# Substitutions in a minibinder against a hydrogenase maturation protease

The binder covered a mostly helical surface of a hydrogenase maturation protease from Bacteroidota, where acidic side chains lay beside a hydrophobic patch. All structures and binding effects here were computed rather than measured, and may be mistaken.

Target sequence: MKKTLIYGYGNAGRMDDGIGERFVEMMDKWIEEEKIENIFTDCNYQLNIEDAATVSEYDAVVFVDASIVEDVENFRLEKVEPNDATIEFTMHAVSTSYVIDLCKKIYSKTPEAYVLHVRAYEFDFSEEMTPKAVENMLDAFAFLKEFLKKQS

Starting binder sequence: GRRERRERAGRAVAELRVLLLGYLALAGKDPAAARAKKNRMIRVLEDNADLIDRRLPKFKKIAPQLP

The predicted pose of the binder on its target:
């Protein structure tokens, strides 16, 4: 069985940017209800370079992130490849590809990695997500559960 | 109190991130300077071993793995 991490990130105080946290909450309930032993979760406001240590402990990782990219209609699962580029000046925004690249460099390990992009719309100060983002998140959740069952 | 411990943790984490990036930039170019960055990371972790923080344990897993 593939040891898999579901890593949600974003700021739940900023409307649709709460997708990552809420997704992880739903995932935790599903894991507990089904007594799943090989799927784990983590949640943060943002990705950080030290997350290379976290992902190194897993065979697979699914990052969950809010996306404003218009070509993401509802959600999209995208495979992540290590990016060999050096971060020049940023602790502002760390990409998923950079975290996986660091894991490769530090631990000589490349987890099978994906980003689940969930289409989002509004980011004002509020804990309430837009109804459409909630719908997209629920659809993405149903999809990911089936994806993970096929991977096991 | 709690605020002071949170601020210490934030400063330690910020320094560890800079040290890790510095290590990666120097590795393969100046091994002695890179090792100095690693040694400093270990010292920062030791000096803050009393803190409870979700981020510090990740650096404890990284620093020993650096050559």

On the target, Asp42, Glu50, Asp51 and Glu57 supplied the negative charge, while Ile49, Leu102, Ile106 and Tyr107 lined the patch. The 67-residue binder met them mainly with its first and third helices. Each step was compared with the baseline, the best design up to that point.

## Step 1: L20V, R54M, L66I

Binder Leu20 rested on target Ile49, and Leu66, in the terminal loop, on Ile106. Binder Arg54 formed a salt bridge with target Asp42 and a hydrogen bond with Asn44. The variant was predicted to bind far worse. It could not be placed reliably, and no single substitution could be blamed.

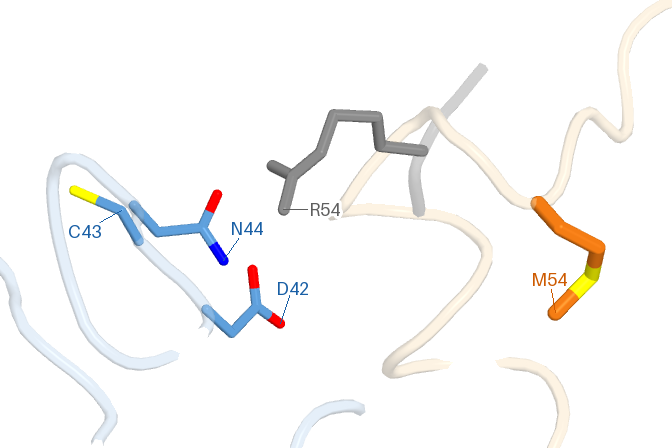
R54M overlaid on the baseline pose, with the old side chain gray, the new one orange, and target Asp42, Cys43 and Asn44 blue. These views use one predicted model apiece and draw its polar contacts as dashes; the text goes by what most predictions agree on, which may be fewer bonds.

## Step 2: L20V, R55H, K58M

L20V was combined with two third-helix substitutions. Binder Arg55 grazed target Glu50, while Lys58 lay against Glu50 and paired with Asp51. Predicted binding was far worse, with no dependable pose. Methionine cannot form lysine's salt bridge, which may have contributed.

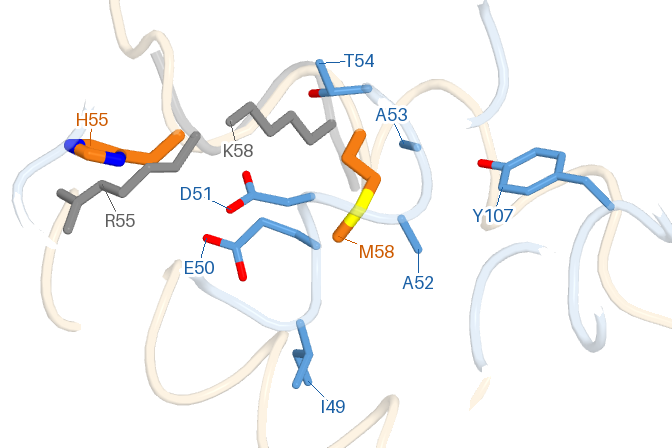
K58M and R55H on the baseline pose, near target Glu50 and Asp51.

## Step 3: R17F, L20V, K61M

Binder Arg17, a turn from Leu20, paired with target Glu50, hydrogen-bonded to Asn48 and touched Ile49 and Met91. Binder Lys61 paired with target Glu57 and made a backbone hydrogen bond to Tyr107. This design was predicted to bind far worse, and its placement was uncertain. Removing positive charges beside an acidic surface was a plausible cause.

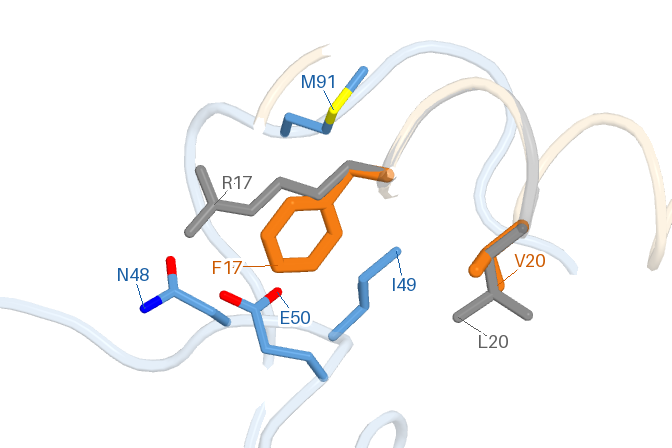
R17F and L20V on the baseline pose, with target Asn48, Ile49, Glu50 and Met91.

## Step 4: R17H, R54T

The binder arginines that reached target Glu50 and Asp42 both became shorter residues. The pair was predicted to make binding far worse. No trustworthy pose emerged, but neither replacement seemed likely to preserve a salt bridge.

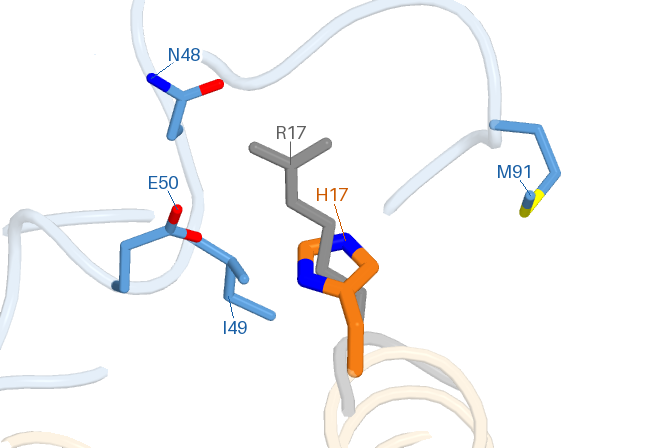
R17H beside target Asn48, Ile49, Glu50 and Met91.

## Step 5: R54E

This substitution reversed the charge of binder Arg54, the partner of target Asp42 and Asn44. The variant was predicted to bind worse. Glu54 kept no lasting target contact, probably because Asp42 repelled it. The milder penalty suggested that the other substitutions had mattered in steps 1 and 4.

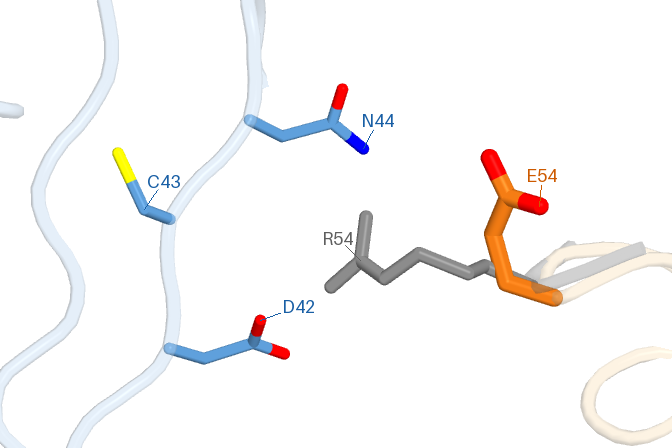
R54E beside target Asp42, Cys43 and Asn44.

## Step 6: K58H

Histidine replaced binder Lys58, which lay along target Glu50 and bridged to Asp51. The result was predicted to bind far worse and lacked a reliable pose. Shorter and mostly neutral, histidine probably could not supply lysine's reach or charge.

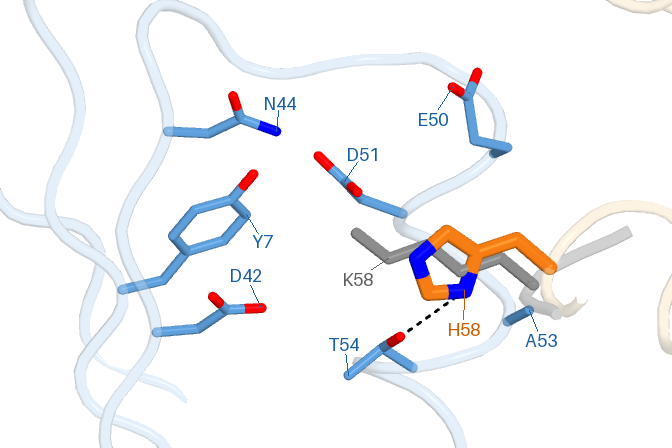
K58H with target residues including Glu50 and Asp51.

## Step 7: R17Y

Only binder Arg17 changed, opposite target Asn48, Ile49, Glu50 and Met91. With tyrosine there, the design was predicted to bind far worse. Its contacts were unresolved, but tyrosine, like phenylalanine and histidine earlier, would presumably leave Glu50 without this charged partner.

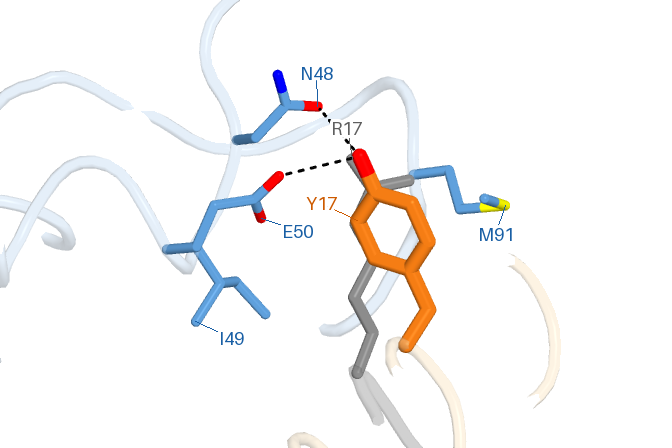
R17Y facing target Asn48, Ile49, Glu50 and Met91.

## Step 8: L20S

Binder Leu20, the first-helix neighbor of target Ile49, became serine. Binding was predicted to be far worse, and the complex was poorly defined. A small polar side chain probably left hydrophobic Ile49 inadequately covered.

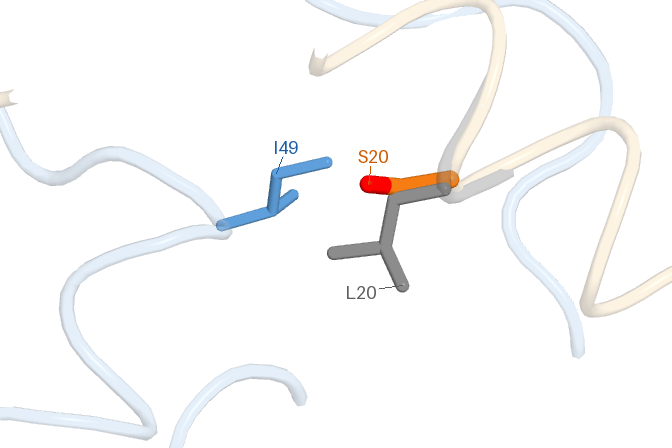
L20S on the baseline pose, beside target Ile49.

## Step 9: A12V, K61R

Binder Ala12 had no regular target contact, whereas Lys61 engaged target Glu57 and Tyr107. The variant was predicted to bind far worse, without a credible pose. Arginine kept the charge, so its different shape or the valine, a poorer helix former than alanine, may have been responsible.

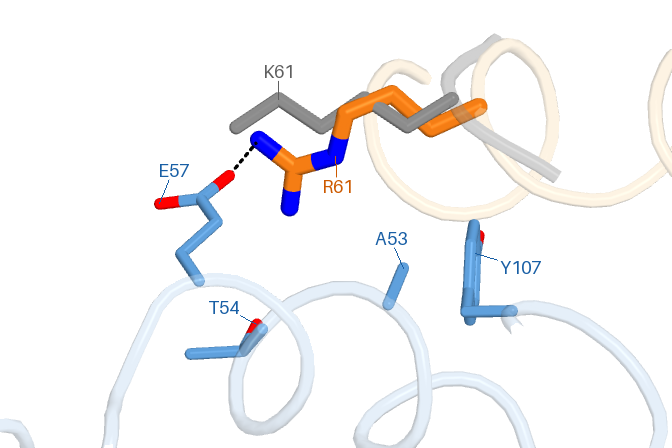
K61R near target Ala53, Thr54, Glu57 and Tyr107.

## Step 10: L20Y, K58N

Binder Leu20 covered target Ile49, and Lys58 paired with target Asp51. Their replacements were predicted to leave binding far worse. No firm pose distinguished crowding by tyrosine from loss of the salt bridge.

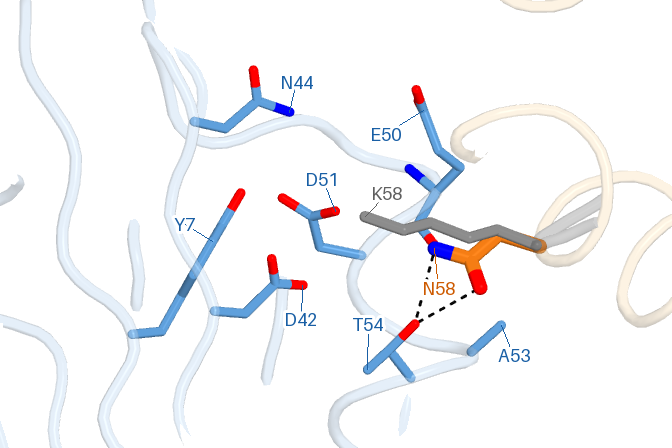
K58N amid target residues including Glu50, Asp51 and Thr54.

## Step 11: L20K, K58E

The same binder positions, facing target Ile49 and Asp51, took lysine and glutamate. This combination was predicted to bind far worse and had no settled placement. A charge against a hydrophobic residue and an acid among acids were both likely liabilities.

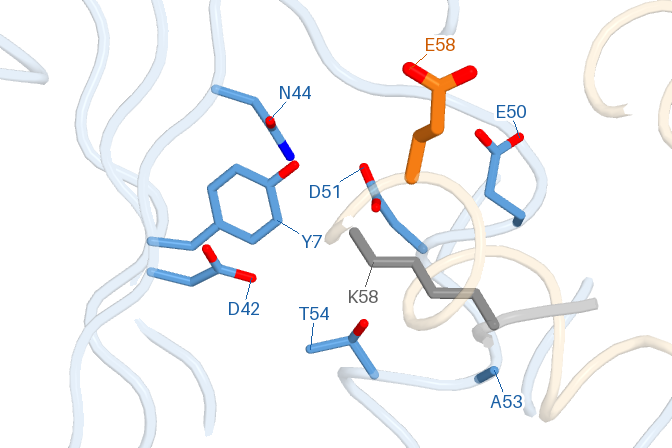
K58E on the baseline pose, near target Asp42, Glu50 and Asp51.

## Step 12: K61L, I62G, Q65W

Along the binder's third helix, Lys61 paired with target Glu57, Ile62 touched Glu50 and Ala53, and Gln65 met Ile106 and Tyr107. The triple variant was predicted to bind far worse. Its pose was unreliable, although lost charge, glycine's flexibility and tryptophan's bulk were all possible reasons.

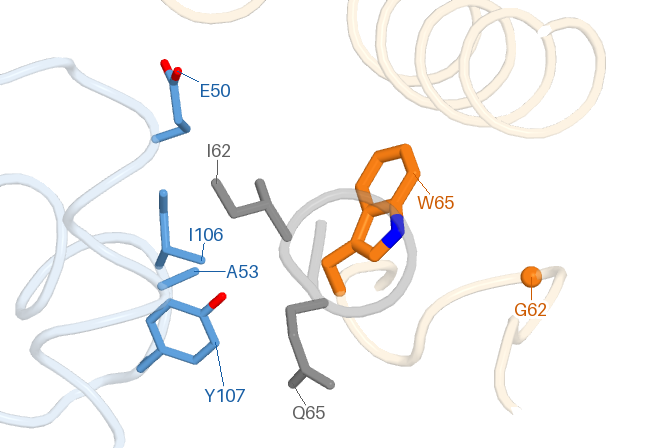
Q65W and I62G on the baseline pose, with target Glu50, Ala53, Ile106 and Tyr107.

## Step 13: F59K, L66I

Binder Phe59 leaned on target Glu50, and Leu66 on target Ile106. Predicted binding became far worse, with no clear arrangement of the partners. Any attraction between lysine and Glu50 apparently failed to offset disturbed packing at one or both positions.

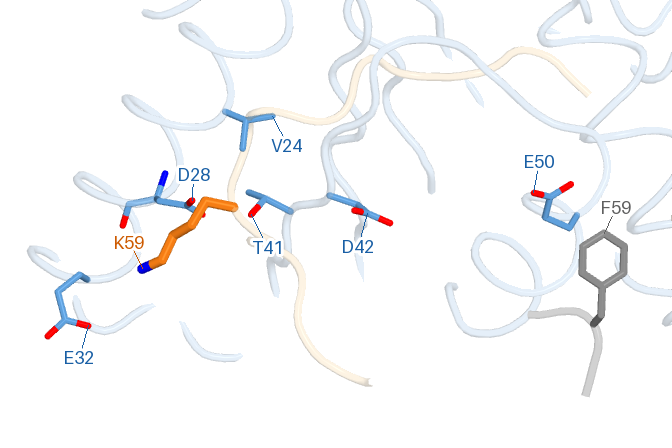
F59K on the baseline pose, with target residues including Asp42 and Glu50.

## Step 14: L20W, L21F

Both binder leucines touched target Ile49, and Leu21 also reached Met91. The aromatic version was predicted to bind far worse. New contacts could not be assigned, but one or both rings may have been too bulky.

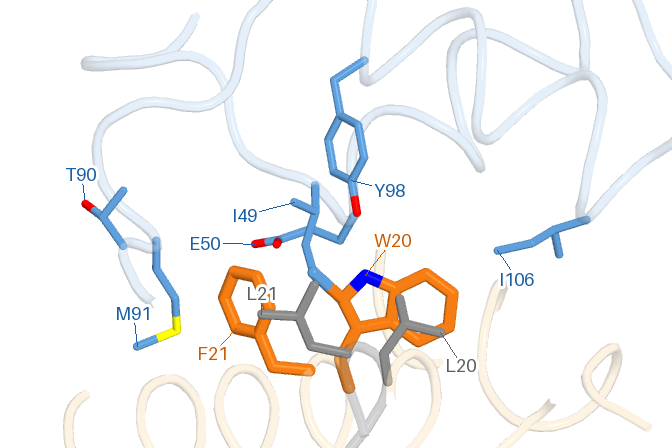
L21F and L20W near target Ile49, Met91, Tyr98 and Ile106.

## Step 15: K61V

Valine replaced binder Lys61, the partner of target Glu57 and Tyr107. The design was predicted to bind far worse and gave no convincing pose. Losing the salt bridge probably hurt, although step 9 had shown that keeping the charge guaranteed nothing. The starting design was still the baseline.

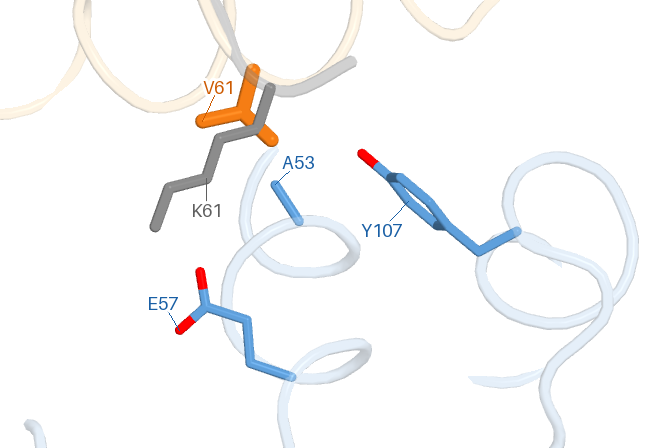
K61V beside target Ala53, Glu57 and Tyr107.

## Step 16: P57E

Binder Pro57 sat in the third helix without persistent target contact. With glutamate there, the design was predicted to bind better and became the baseline. The new residue also stayed clear of the target, so contacts did not explain the gain. Proline lacks a backbone amide hydrogen, and removing it may have steadied the helix carrying binder Lys58 and Lys61.

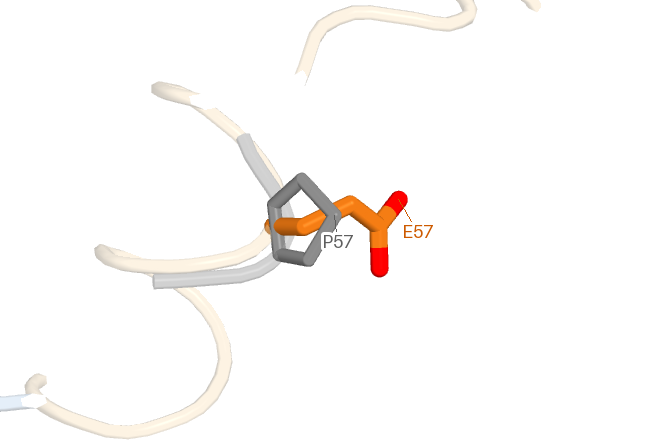
P57E, with no target residue close enough to draw.

## Step 17: R55S, Q65K

In this baseline, binder Arg55 brushed target Glu50, and Gln65 rested on target Tyr107. The variant was predicted to bind better, and both substitutions were kept. Ser55 sat against Glu50 and hydrogen-bonded to it, while Lys65 retained the Tyr107 contact. A short hydroxyl-bearing side chain may have fitted that carboxylate more closely, but neither substitution was tested alone.

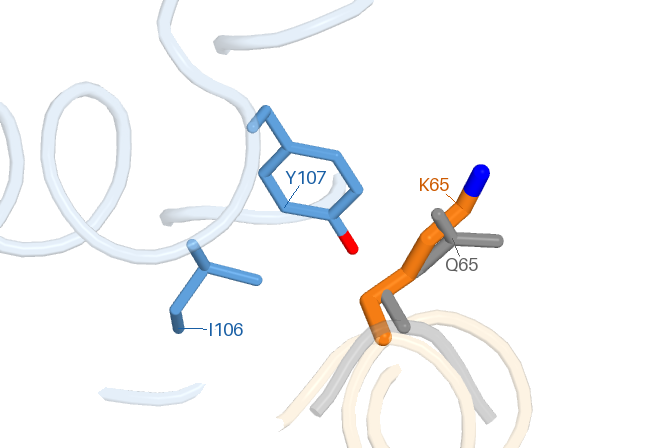
Q65K beside target Ile106 and Tyr107.

## Step 18: R5K, K37Y, L56I

Binder Arg5, Lys37 and Leu56, one in each helix, had no sustained target contacts. The altered design was predicted to bind worse and was dropped. The replacements made none either, leaving the loss unexplained by contacts; the binder's own fold may have suffered.

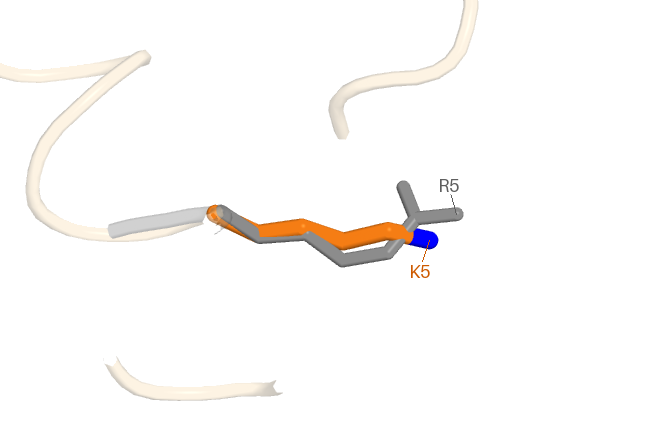
R5K, with no target residue nearby.

## Step 19: R2E, A14M, P64K

Binder Arg2 and Ala14 in the first helix, and Pro64 in the third, did not steadily touch the target. The variant was predicted to bind better, and all three substitutions were retained. None made a lasting target contact, but binder Ile62 now reached target Tyr107, while Lys61 lost its backbone hydrogen bond to that residue. Replacing proline may have adjusted the helix end, though its contribution was not isolated.

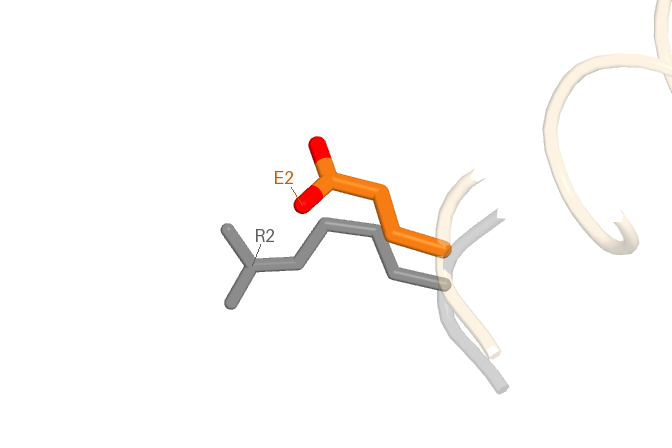
R2E, with no target residue in range.

## The best design and what the target favored

The best design came from step 19 and carried R2E, A14M, R55S, P57E, P64K and Q65K. It was predicted to bind far better than the start, with a confidently modelled interface.

Final binder sequence: GERERRERAGRAVMELRVLLLGYLALAGKDPAAARAKKNRMIRVLEDNADLIDRSLEKFKKIAKKLP

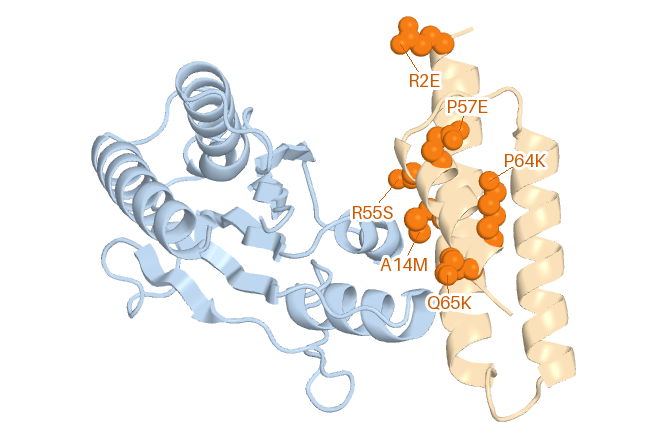
The final complex, with the target pale blue, the binder pale orange and the substituted side chains as orange spheres.

The predictions favored long, positive binder side chains opposite the target's acids: Arg17 at Glu50, Arg54 at Asp42, Lys58 at Asp51 and Lys61 at Glu57. Binder Ser55 and Phe59 further surrounded target Glu50 with a hydrogen bond donor and an aromatic ring.

Over the hydrophobic patch, they favored medium-sized aliphatic residues. Binder Leu20 and Leu21 covered target Ile49, Ile62 and Leu66 met Ile106, and Ile62 shared Tyr107 with the long side chain of binder Lys65.

Designs were predicted to bind worse when they lost or reversed those positive charges, or put polar, smaller or aromatic residues at binder position 20, though many such substitutions were tested only in combination. The modelled gains came with the salt bridges and leucines intact, and twice coincided with removing a proline from the third helix.